Scientist: A phenylalanine on a helix stands out at this site on replication initiator protein A from Enterobacterales. The binder is a nanobody, numbered sequentially along its chain.

Target: RESANWAFKTLYERSGSGGSFKKFCFFLRGIIKADDLPEYALCEEAGKDGPLLVMRHRNSSSEPLGGS

Starting binder: QVQLVESGGGVVQTGDSLMLSCTVSGHTSGFYVMGWFRQTPRKQREFVAAIIVVIDTAIYGNSVKGRFTVSRDNAKNMVYLRMNSLKPEDTAVYFCAVLTEYTSSVRSPDQYAYWGQGTQVTVSS

Predicted complex (target, then binder):
């Protein structure tokens, strides 16, 4: 149960991608927009060296949904 | 250049578990998503599950959510599909596929560049 931040640039470097950074960012933004991960909420935040991916485990900081 | 080989299929009974494996060989850098699809003779390929490689996180089709788990062995370029609580409706040929660098739609089979030959899973009542 945790949240994590990574720069898009850092993820791009880890991916070993042969494609452009622009295309990689397009891919990440598609994943963020889909919001389709069962365990994580994703968002993009501005960082000093470009956009950050923020991953938050859906149970780690959200208020309980029971009875609402 | 890239070859995928599924294994682990077979005949099981309703309620059983089964684990499929997919070995990815060849030039493997730059994969964004490793996914599983399934197909019956009368239907289009259905999205089952995928793992987003760069964040090591899974997405599931609605019909398998809560019952199937996808995981990955980074060191061996393998992806696994653990299938629990199997139902006759899960009977299909299961395909592993990889999606390279450029797409916003991981659930669409036409976005995937490389495919395995498939492995049959049959669930008896």
């Amino acid at each position: 149960r945790e949240s994590a931040n990574w720069a898009f640039k850092t993820l791009y470097e880890r991916s070993g991608s042969g494609g452009s950074f622009k295309k990689f960012c397009f891919f990440l933004r598609g994943i963020i927009k889909a919001d389709d991960l069962p365990e994580y909420a994703l968002c993009e935040e501005a960082g000093k060296d470009g956009p950050l991916l923020v991953m938050r485990h859906r149970n780690s900081s959200s208020e309980p949904l029971g009875g609402s | 250049q890239v070859q995928l080989v599924e294994s682990g299929g077979g005949v099981v009974q309703t309620g059983d578990s089964l684990m499929l494996s997919c070995t990815v060989s060849g030039h493997t850098s730059g994969f964004y998503v490793m996914g599983w699809f399934r197909q019956t003779p009368r239907k289009q390929r259905e999205f089952v599950a995928a793992i987003i490689v760069v964040i090591d996180t899974a997405i599931y089709g609605n019909s398998v959510k809560g019952r199937f788990t996808v995981s990955r062995d980074n060191a061996k370029n393998m992806v696994y599909l653990r299938m629990n609580s199997l139902k006759p409706e899960d009977t299909a040929v299961y395909f592993c596929a990889v999606l390279t660098e450029y797409t916003s739609s991981v659930r669409s089979p036409d976005q995937y560049a490389y495919w395995g030959q498939g492995t049959q899973v049959t669930v008896s009542s």

Colleague: That is target Phe27, which the binder meets with CDR1, while CDR2 covers target Leu11, Ile31 and Leu37. Every structure and outcome here comes from prediction, with no binding measured.

Scientist: Tyr32 in CDR1 lies against target Phe24 and Phe27 and hydrogen-bonds to Ser17. Tyr102 in CDR3 grazes target Lys23. Does Tyr32→Arg + Tyr102→Trp sacrifice binding strength?

Colleague: No, predicted strength improves, and this becomes the parent sequence. The binder shifts, Trp102 spreads over target Ser15, Lys23, Phe24 and Phe27, and both new residues hydrogen-bond to the target's Gly18 backbone. The broad indole plausibly takes over the aromatic packing, though the changes share the credit.

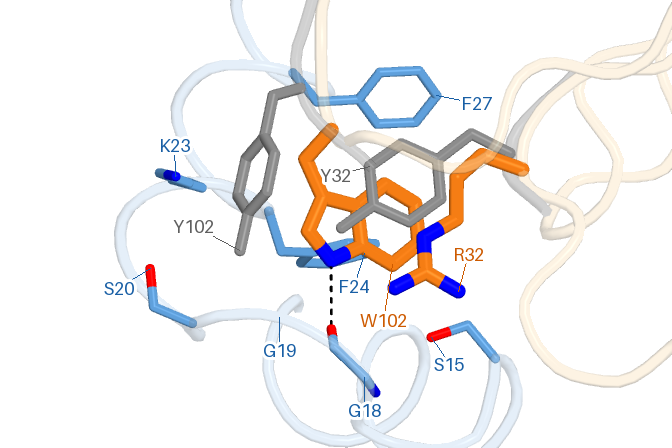
Tyr102→Trp + Tyr32→Arg near target Gly18, Phe24 and Phe27, with old side chains gray, new ones orange and target residues blue. Each close-up shows one of several predicted models, with close polar atoms joined by dashes; a bond that most other predictions lack is treated as absent in the text.

Scientist: Val54 in CDR2 touches target Leu11, Ser15 and Phe24. How does Val54→Glu + Trp102→Arg, which also replaces that indole, alter recognition?

Colleague: Predicted recognition worsens greatly, and no reliable complex emerges. Both changes bring charge to a largely nonpolar patch, which probably cannot repay the cost of stripping away water.

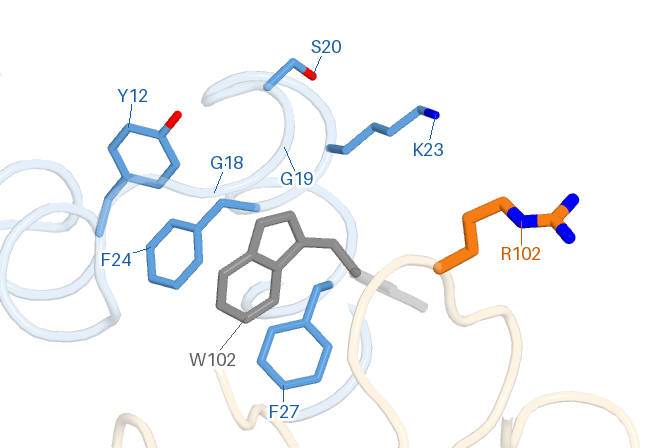
Trp102→Arg overlaid on the parent pose, near target Lys23, Phe24 and Phe27.

Scientist: In CDR2, Ile55 contacts target Leu11 and Met55, and Ala58 brushes Leu37 and Pro38. In CDR3, Thr103 skims target Phe27, and Ser104 meets Phe27 and Gly30. What would you anticipate from Ile55→Leu + Ala58→Thr + Thr103→Ile + Ser104→Arg?

Colleague: A predicted decline, with the binder's placement uncertain. Arginine may be too large beside the target helix, but no change is isolated.

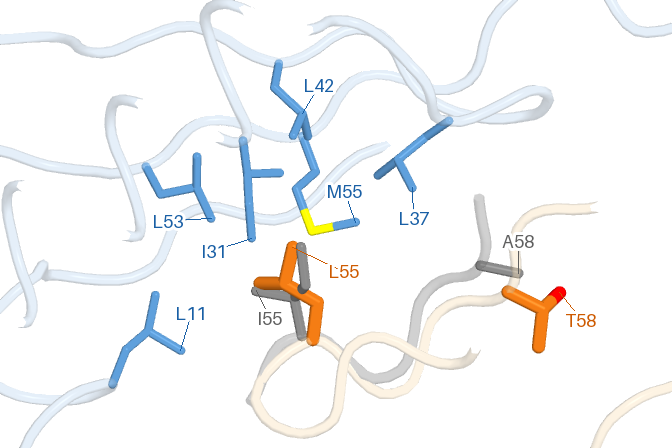
Ile55→Leu + Ala58→Thr near target Leu11, Leu37 and Met55.

Scientist: Val54 and Ile55 share target Leu11, Ala58 borders Pro38, and Ser104 faces Gly30. What should Val54→Pro + Ile55→Ser + Ala58→Ile + Ser104→Phe do to binding?

Colleague: Probably weaken it greatly, as no dependable arrangement is predicted. Proline could distort CDR2, serine gives up nonpolar surface, and phenylalanine may crowd the helix.

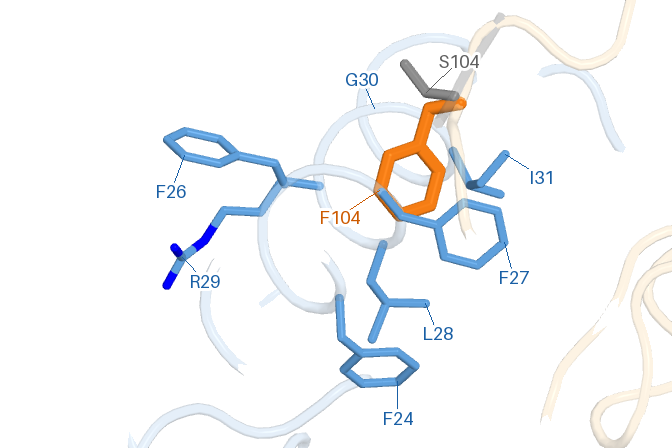
Ser104→Phe overlaid on the parent pose, near target Phe27, Gly30 and Ile31.

Scientist: Arg107 in CDR3 forms a salt bridge with target Asp36. Predict the effect of Arg107→Tyr on complex formation.

Colleague: It is predicted to be about unaffected, so the parent sequence stays. Tyr107 rests on target Ala34 and Asp36 and hydrogen-bonds to the latter, while binder Lys65 picks up a salt bridge to it. These contacts may compensate, or the original bridge may matter little.

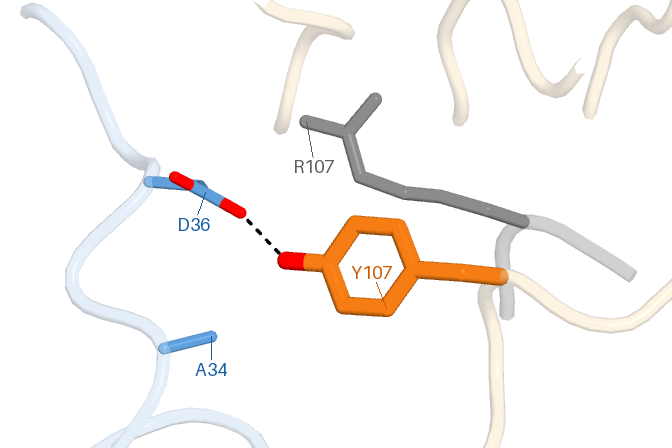
Arg107→Tyr beside target Ala34 and Asp36.

Scientist: In CDR2, Thr57 touches target Leu37 and Tyr40, and Ile59 touches Asp36 and Leu37. Trp102 and Ser104 share target Phe27. Is Thr57→Ile + Ile59→Leu + Trp102→Ser + Ser104→Phe enhancing, neutral or detrimental?

Colleague: Strongly detrimental to predicted affinity, with no settled binding mode. Serine cannot cover the surface the indole does, which is a likely cause, though the other changes may contribute.

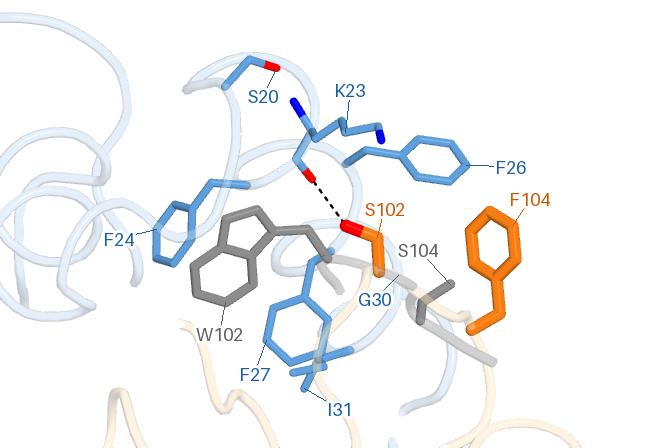
Trp102→Ser + Ser104→Phe near target Phe24, Phe27 and Gly30.

Scientist: Ala58 lightly touches target Leu37 and Pro38, and Ser104 sits against Phe27 and Gly30. Does Ala58→Met + Ser104→Thr cost binding strength?

Colleague: Yes, predicted strength falls. Met58 reaches nothing new, and Thr104 keeps target Gly30 but trades Phe27 for Phe26. Glycine leaves the helix surface flat there, so a small partner may sit best, although the methionine could also be responsible.

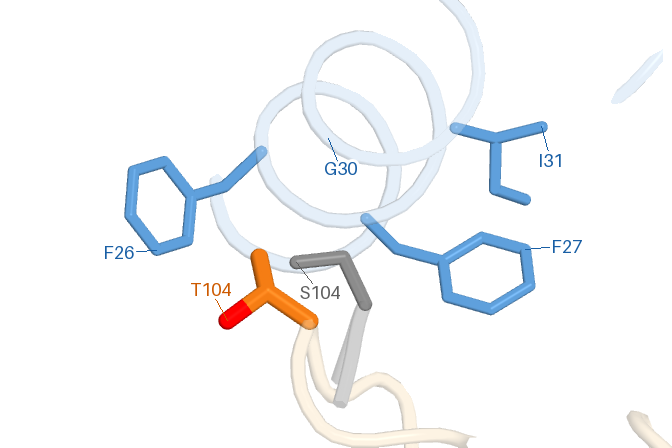
Ser104→Thr near target Phe26, Phe27 and Gly30.

Scientist: Val54 rests on target Leu11, Ser15 and Phe24, Ala58 and Thr103 make glancing contacts, and Arg107 pairs with target Asp36. How does Val54→Met + Ala58→Asn + Thr103→Tyr + Arg107→Lys affect recognition?

Colleague: Predicted recognition becomes far worse, with no trustworthy pose. Lysine keeps the charge, so I suspect the added bulk elsewhere, without being able to locate the problem.

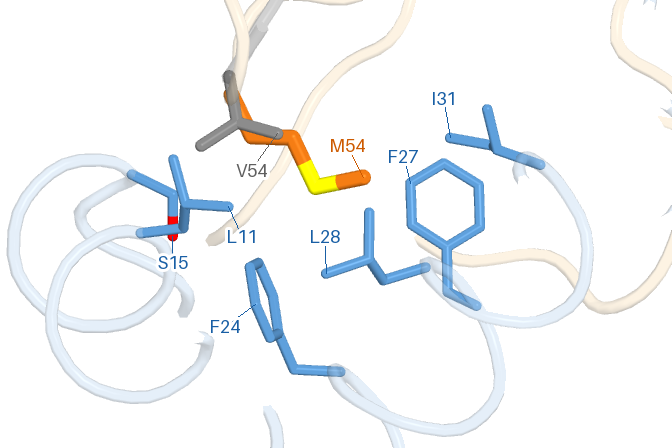
Val54→Met near target Leu11, Ser15 and Phe24.

Scientist: With Val54 on that same patch and Thr103 at the edge of target Phe27, what would you anticipate from Val54→Pro + Thr103→Phe?

Colleague: A steep predicted decline, and the binder finds no clear position. Proline removes a backbone NH and constrains the loop, while the ring may not fit at 103. Either could explain it.

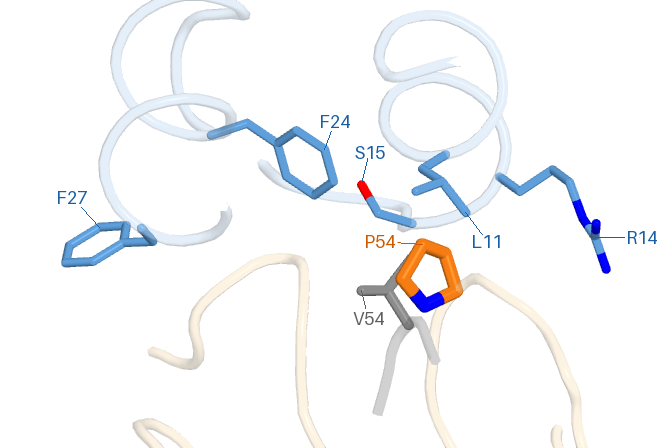
Val54→Pro near target Leu11, Ser15 and Phe24.

Scientist: Val33 in CDR1 contacts target Phe27, and Val106 in CDR3 skims Phe27 and Ile31. Val54 sits on target Leu11, and Arg107 bridges to Asp36. What should Val33→Asn + Val54→Leu + Val106→Leu + Arg107→Leu do to binding?

Colleague: Probably weaken it, according to the prediction. The binder shifts: Leu54 adds target Arg14, Leu106 meets Ile31, and Leu107 moves to Leu37 and Pro38. Asn33 loses contact, and binder Ile52 and Ile55 leave target Phe27 and Leu11, respectively. The new contacts seem to come at the expense of the central fit.

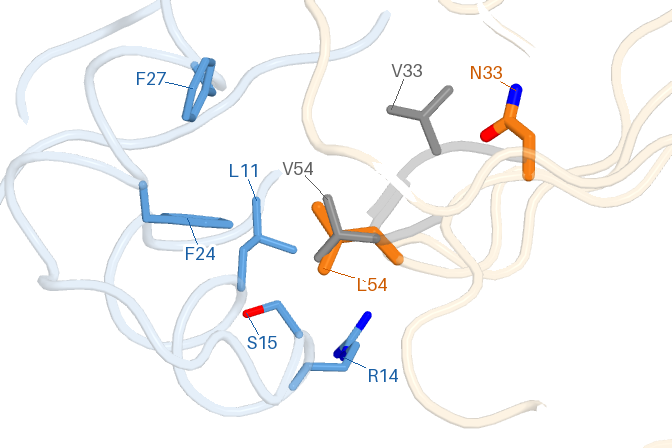
Val54→Leu + Val33→Asn near target Leu11, Arg14 and Phe27.

Scientist: Arg32 hydrogen-bonds to target Gly18, Ile59 touches Asp36 and Leu37, and Thr103 and Ser104 adjoin Phe27. Predict how Arg32→Met + Ile59→Leu + Thr103→Asn + Ser104→Leu affects complex formation.

Colleague: It is predicted to be disfavoured. Met32 reaches target Phe24 and Phe27, Leu59 keeps only Leu37, Asn103 stays marginal, and Leu104 turns to Phe26. Neither Met32 nor Trp102 bonds to target Gly18, a loss the added nonpolar contact may not offset.

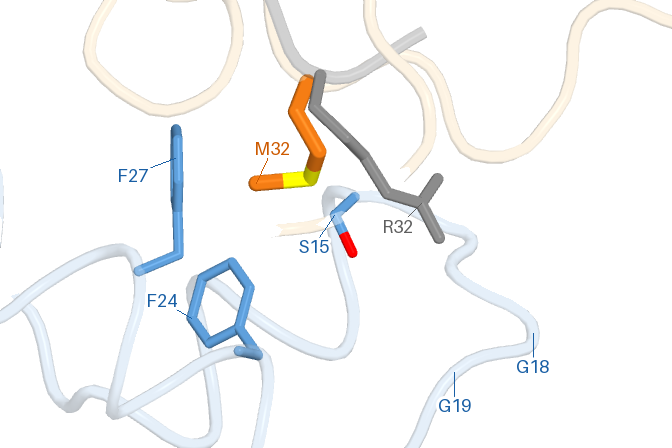
Arg32→Met near target Gly18, Phe24 and Phe27.

Scientist: How would you classify Arg32→Gln alone, at that link to the target's Gly18 backbone?

Colleague: Detrimental to predicted affinity. Gln32 only brushes target Ser15 and Ser17, and Trp102 also loses its bond to Gly18. Arginine's reach may help hold this target loop where the indole can engage it.

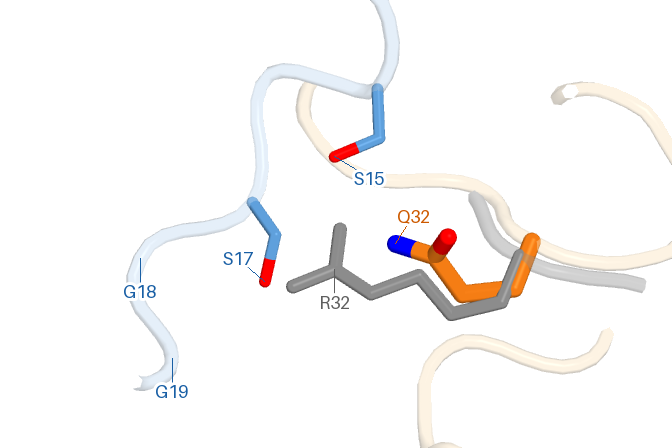
Arg32→Gln near target Ser15, Ser17 and Gly18.

Scientist: Thr57 touches target Leu37 and Tyr40, and Trp102 spans Ser15, Lys23, Phe24 and Phe27. Does Thr57→Ser + Trp102→Tyr sacrifice strength?

Colleague: No, predicted strength is roughly preserved, and the parent sequence stays. Ser57 keeps target Leu37. Tyr102 covers both phenylalanines and hydrogen-bonds to target Ser15 and the Gly18 backbone. An aromatic hydrogen-bond donor seems to suit 102, although the two changes could offset each other.

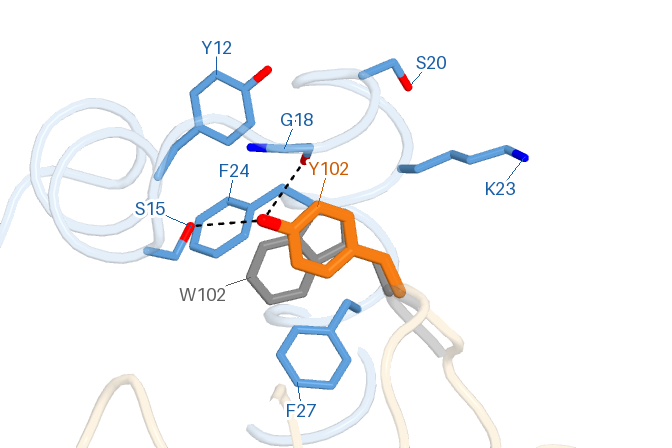
Trp102→Tyr near target Ser15, Gly18, Phe24 and Phe27.

Scientist: Ile55 contacts target Leu11 and Met55, while Leu99 in CDR3 has no lasting target contact. How does Ile55→Leu + Leu99→Ile alter recognition?

Colleague: Predicted recognition improves, making this the parent sequence. Leu55 adds Leu53 on a target strand, and Ser104 gains target Ile31, though Val33 leaves Phe27. Leucine branches farther from the backbone and may fit this hollow better, in which case its earlier setback came from accompanying changes. Ile99 makes no steady contact but could act indirectly.

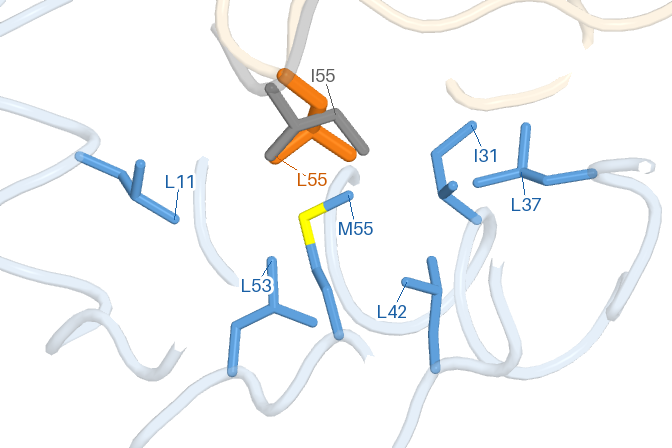
Ile55→Leu near target Leu11, Leu53 and Met55.

Scientist: Thr57 now touches only target Leu37. What would you anticipate from Thr57→Ser alone?

Colleague: A predicted improvement, and it is carried forward. Ser57 touches the same leucine, so the contacts do not explain the gain. Its earlier neutral showing involves a different parent and Tyr102.

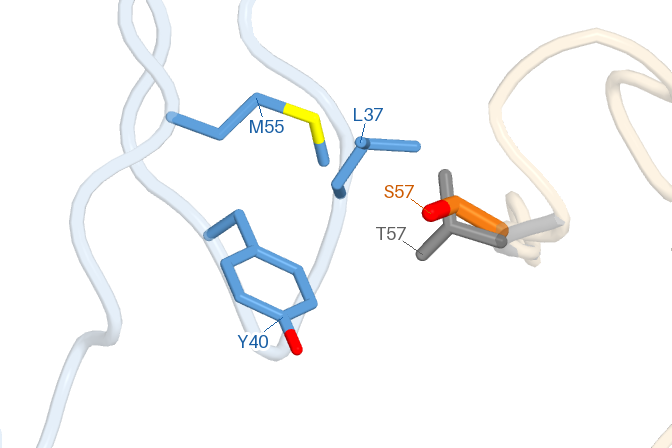
Thr57→Ser near target Leu37 and Tyr40.

Scientist: Binder Gly30 and Met34 in CDR1 and Ser105 in CDR3 make no steady target contact, and Thr103 grazes target Phe27. What should Gly30→Ser + Met34→Leu + Thr103→Val + Ser105→Thr do to binding?

Colleague: Probably strengthen it, by the prediction, and all four enter the parent sequence. Val103 still only grazes target Phe27, the others stay out of contact, and Arg32 loses its bond to target Gly18. The contacts offer no explanation, though the loops might be better supported internally.

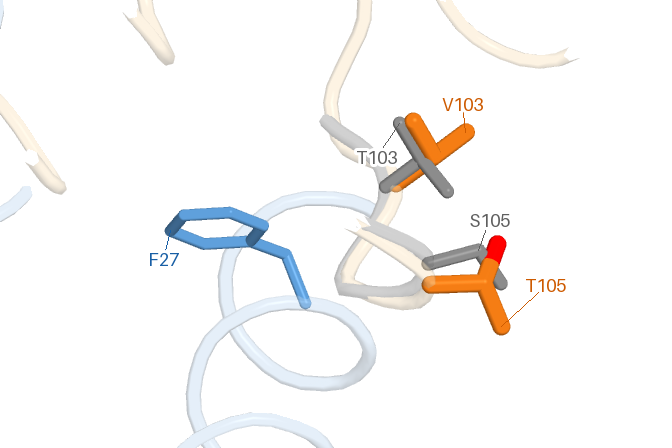
Thr103→Val + Ser105→Thr near target Phe27.

Scientist: Ser104 lies against target Phe27, Gly30 and Ile31. Predict the effect of Ser104→Gly on complex formation.

Colleague: It is predicted to be essentially unaffected, and serine stays. Gly104 only skims target Phe26 and Gly30, suggesting that smallness matters more here than serine's particular contacts.

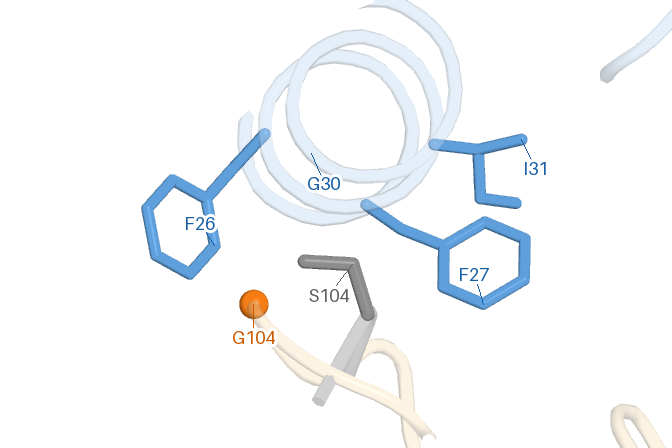
Ser104→Gly near target Phe26, Phe27 and Gly30.

Scientist: Ser108 in CDR3 has no stable target contact. With Ser104 still against the helix, how would you classify Ser104→Gly + Ser108→Ala?

Colleague: Neutral for predicted affinity, so neither is kept. Gly104 makes the same light contacts and Ala108 makes no steady ones, so the hydroxyl at 108 appears dispensable.

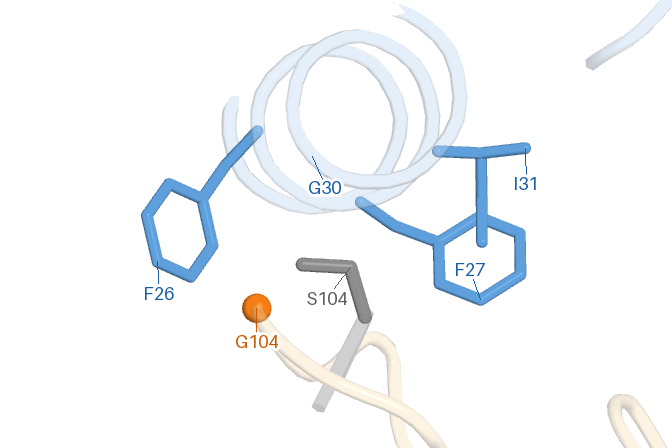
Ser104→Gly, from the variant with Ser108→Ala, near target Phe26 and Gly30.

Scientist: Val106 brushes target Ile31, and Arg107 bridges to Asp36. Does Val106→Ile + Arg107→Gly sacrifice strength?

Colleague: No, predicted strength is about preserved, and the parent sequence stays. Ile106 remains marginal, and Gly107 loses the bridge. Together with the tyrosine variant, this suggests the ion pair adds little, perhaps because water competes for both charges.

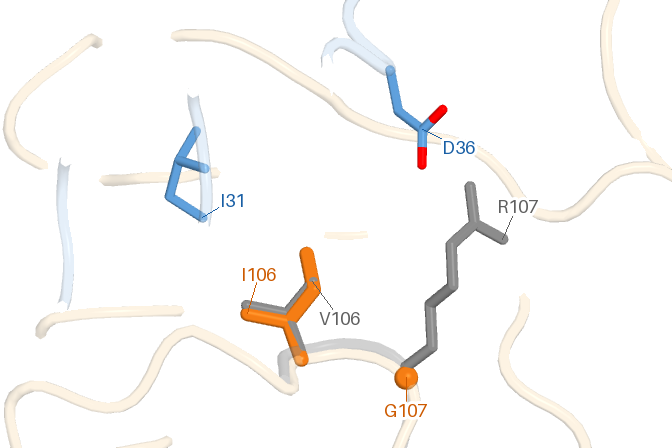
Val106→Ile + Arg107→Gly near target Ile31 and Asp36.

Scientist: Which design comes out best overall?

Colleague: The current parent sequence, which is predicted to bind far better than the starting one.

Final binder: QVQLVESGGGVVQTGDSLMLSCTVSGHTSSFRVLGWFRQTPRKQREFVAAIIVVLDSAIYGNSVKGRFTVSRDNAKNMVYLRMNSLKPEDTAVYFCAVITEWVSTVRSPDQYAYWGQGTQVTVSS

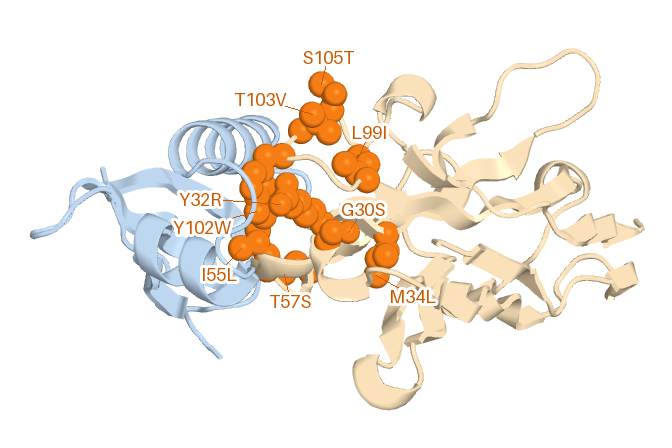
The final complex, with the target pale blue, the binder pale orange and side chains that differ from the start as orange spheres.

Scientist: What does this target want from a binder?

Colleague: The predictions favor an aromatic hydrogen-bond donor at binder position 102, covering target Phe24 and Phe27 and reaching the Gly18 backbone. They favor aliphatic side chains in CDR2: Ile52 on target Phe27 and Ile31, Val54 on Leu11 and Ser15, Leu55 among Leu11, Leu28 and Leu53, and Ile59 on Leu37. Small residues suit binder positions 57 and 104. Arginine does better than glutamine at 32, although its hydrogen bond is absent from the final design, and the salt bridge at 107 looks optional.

They disfavor variants that remove the ring at 102, replace Val54 or Ala58, put a ring at 103 or enlarge 104. Those changes always come in combinations, so each is a caution whose individual cost is unknown.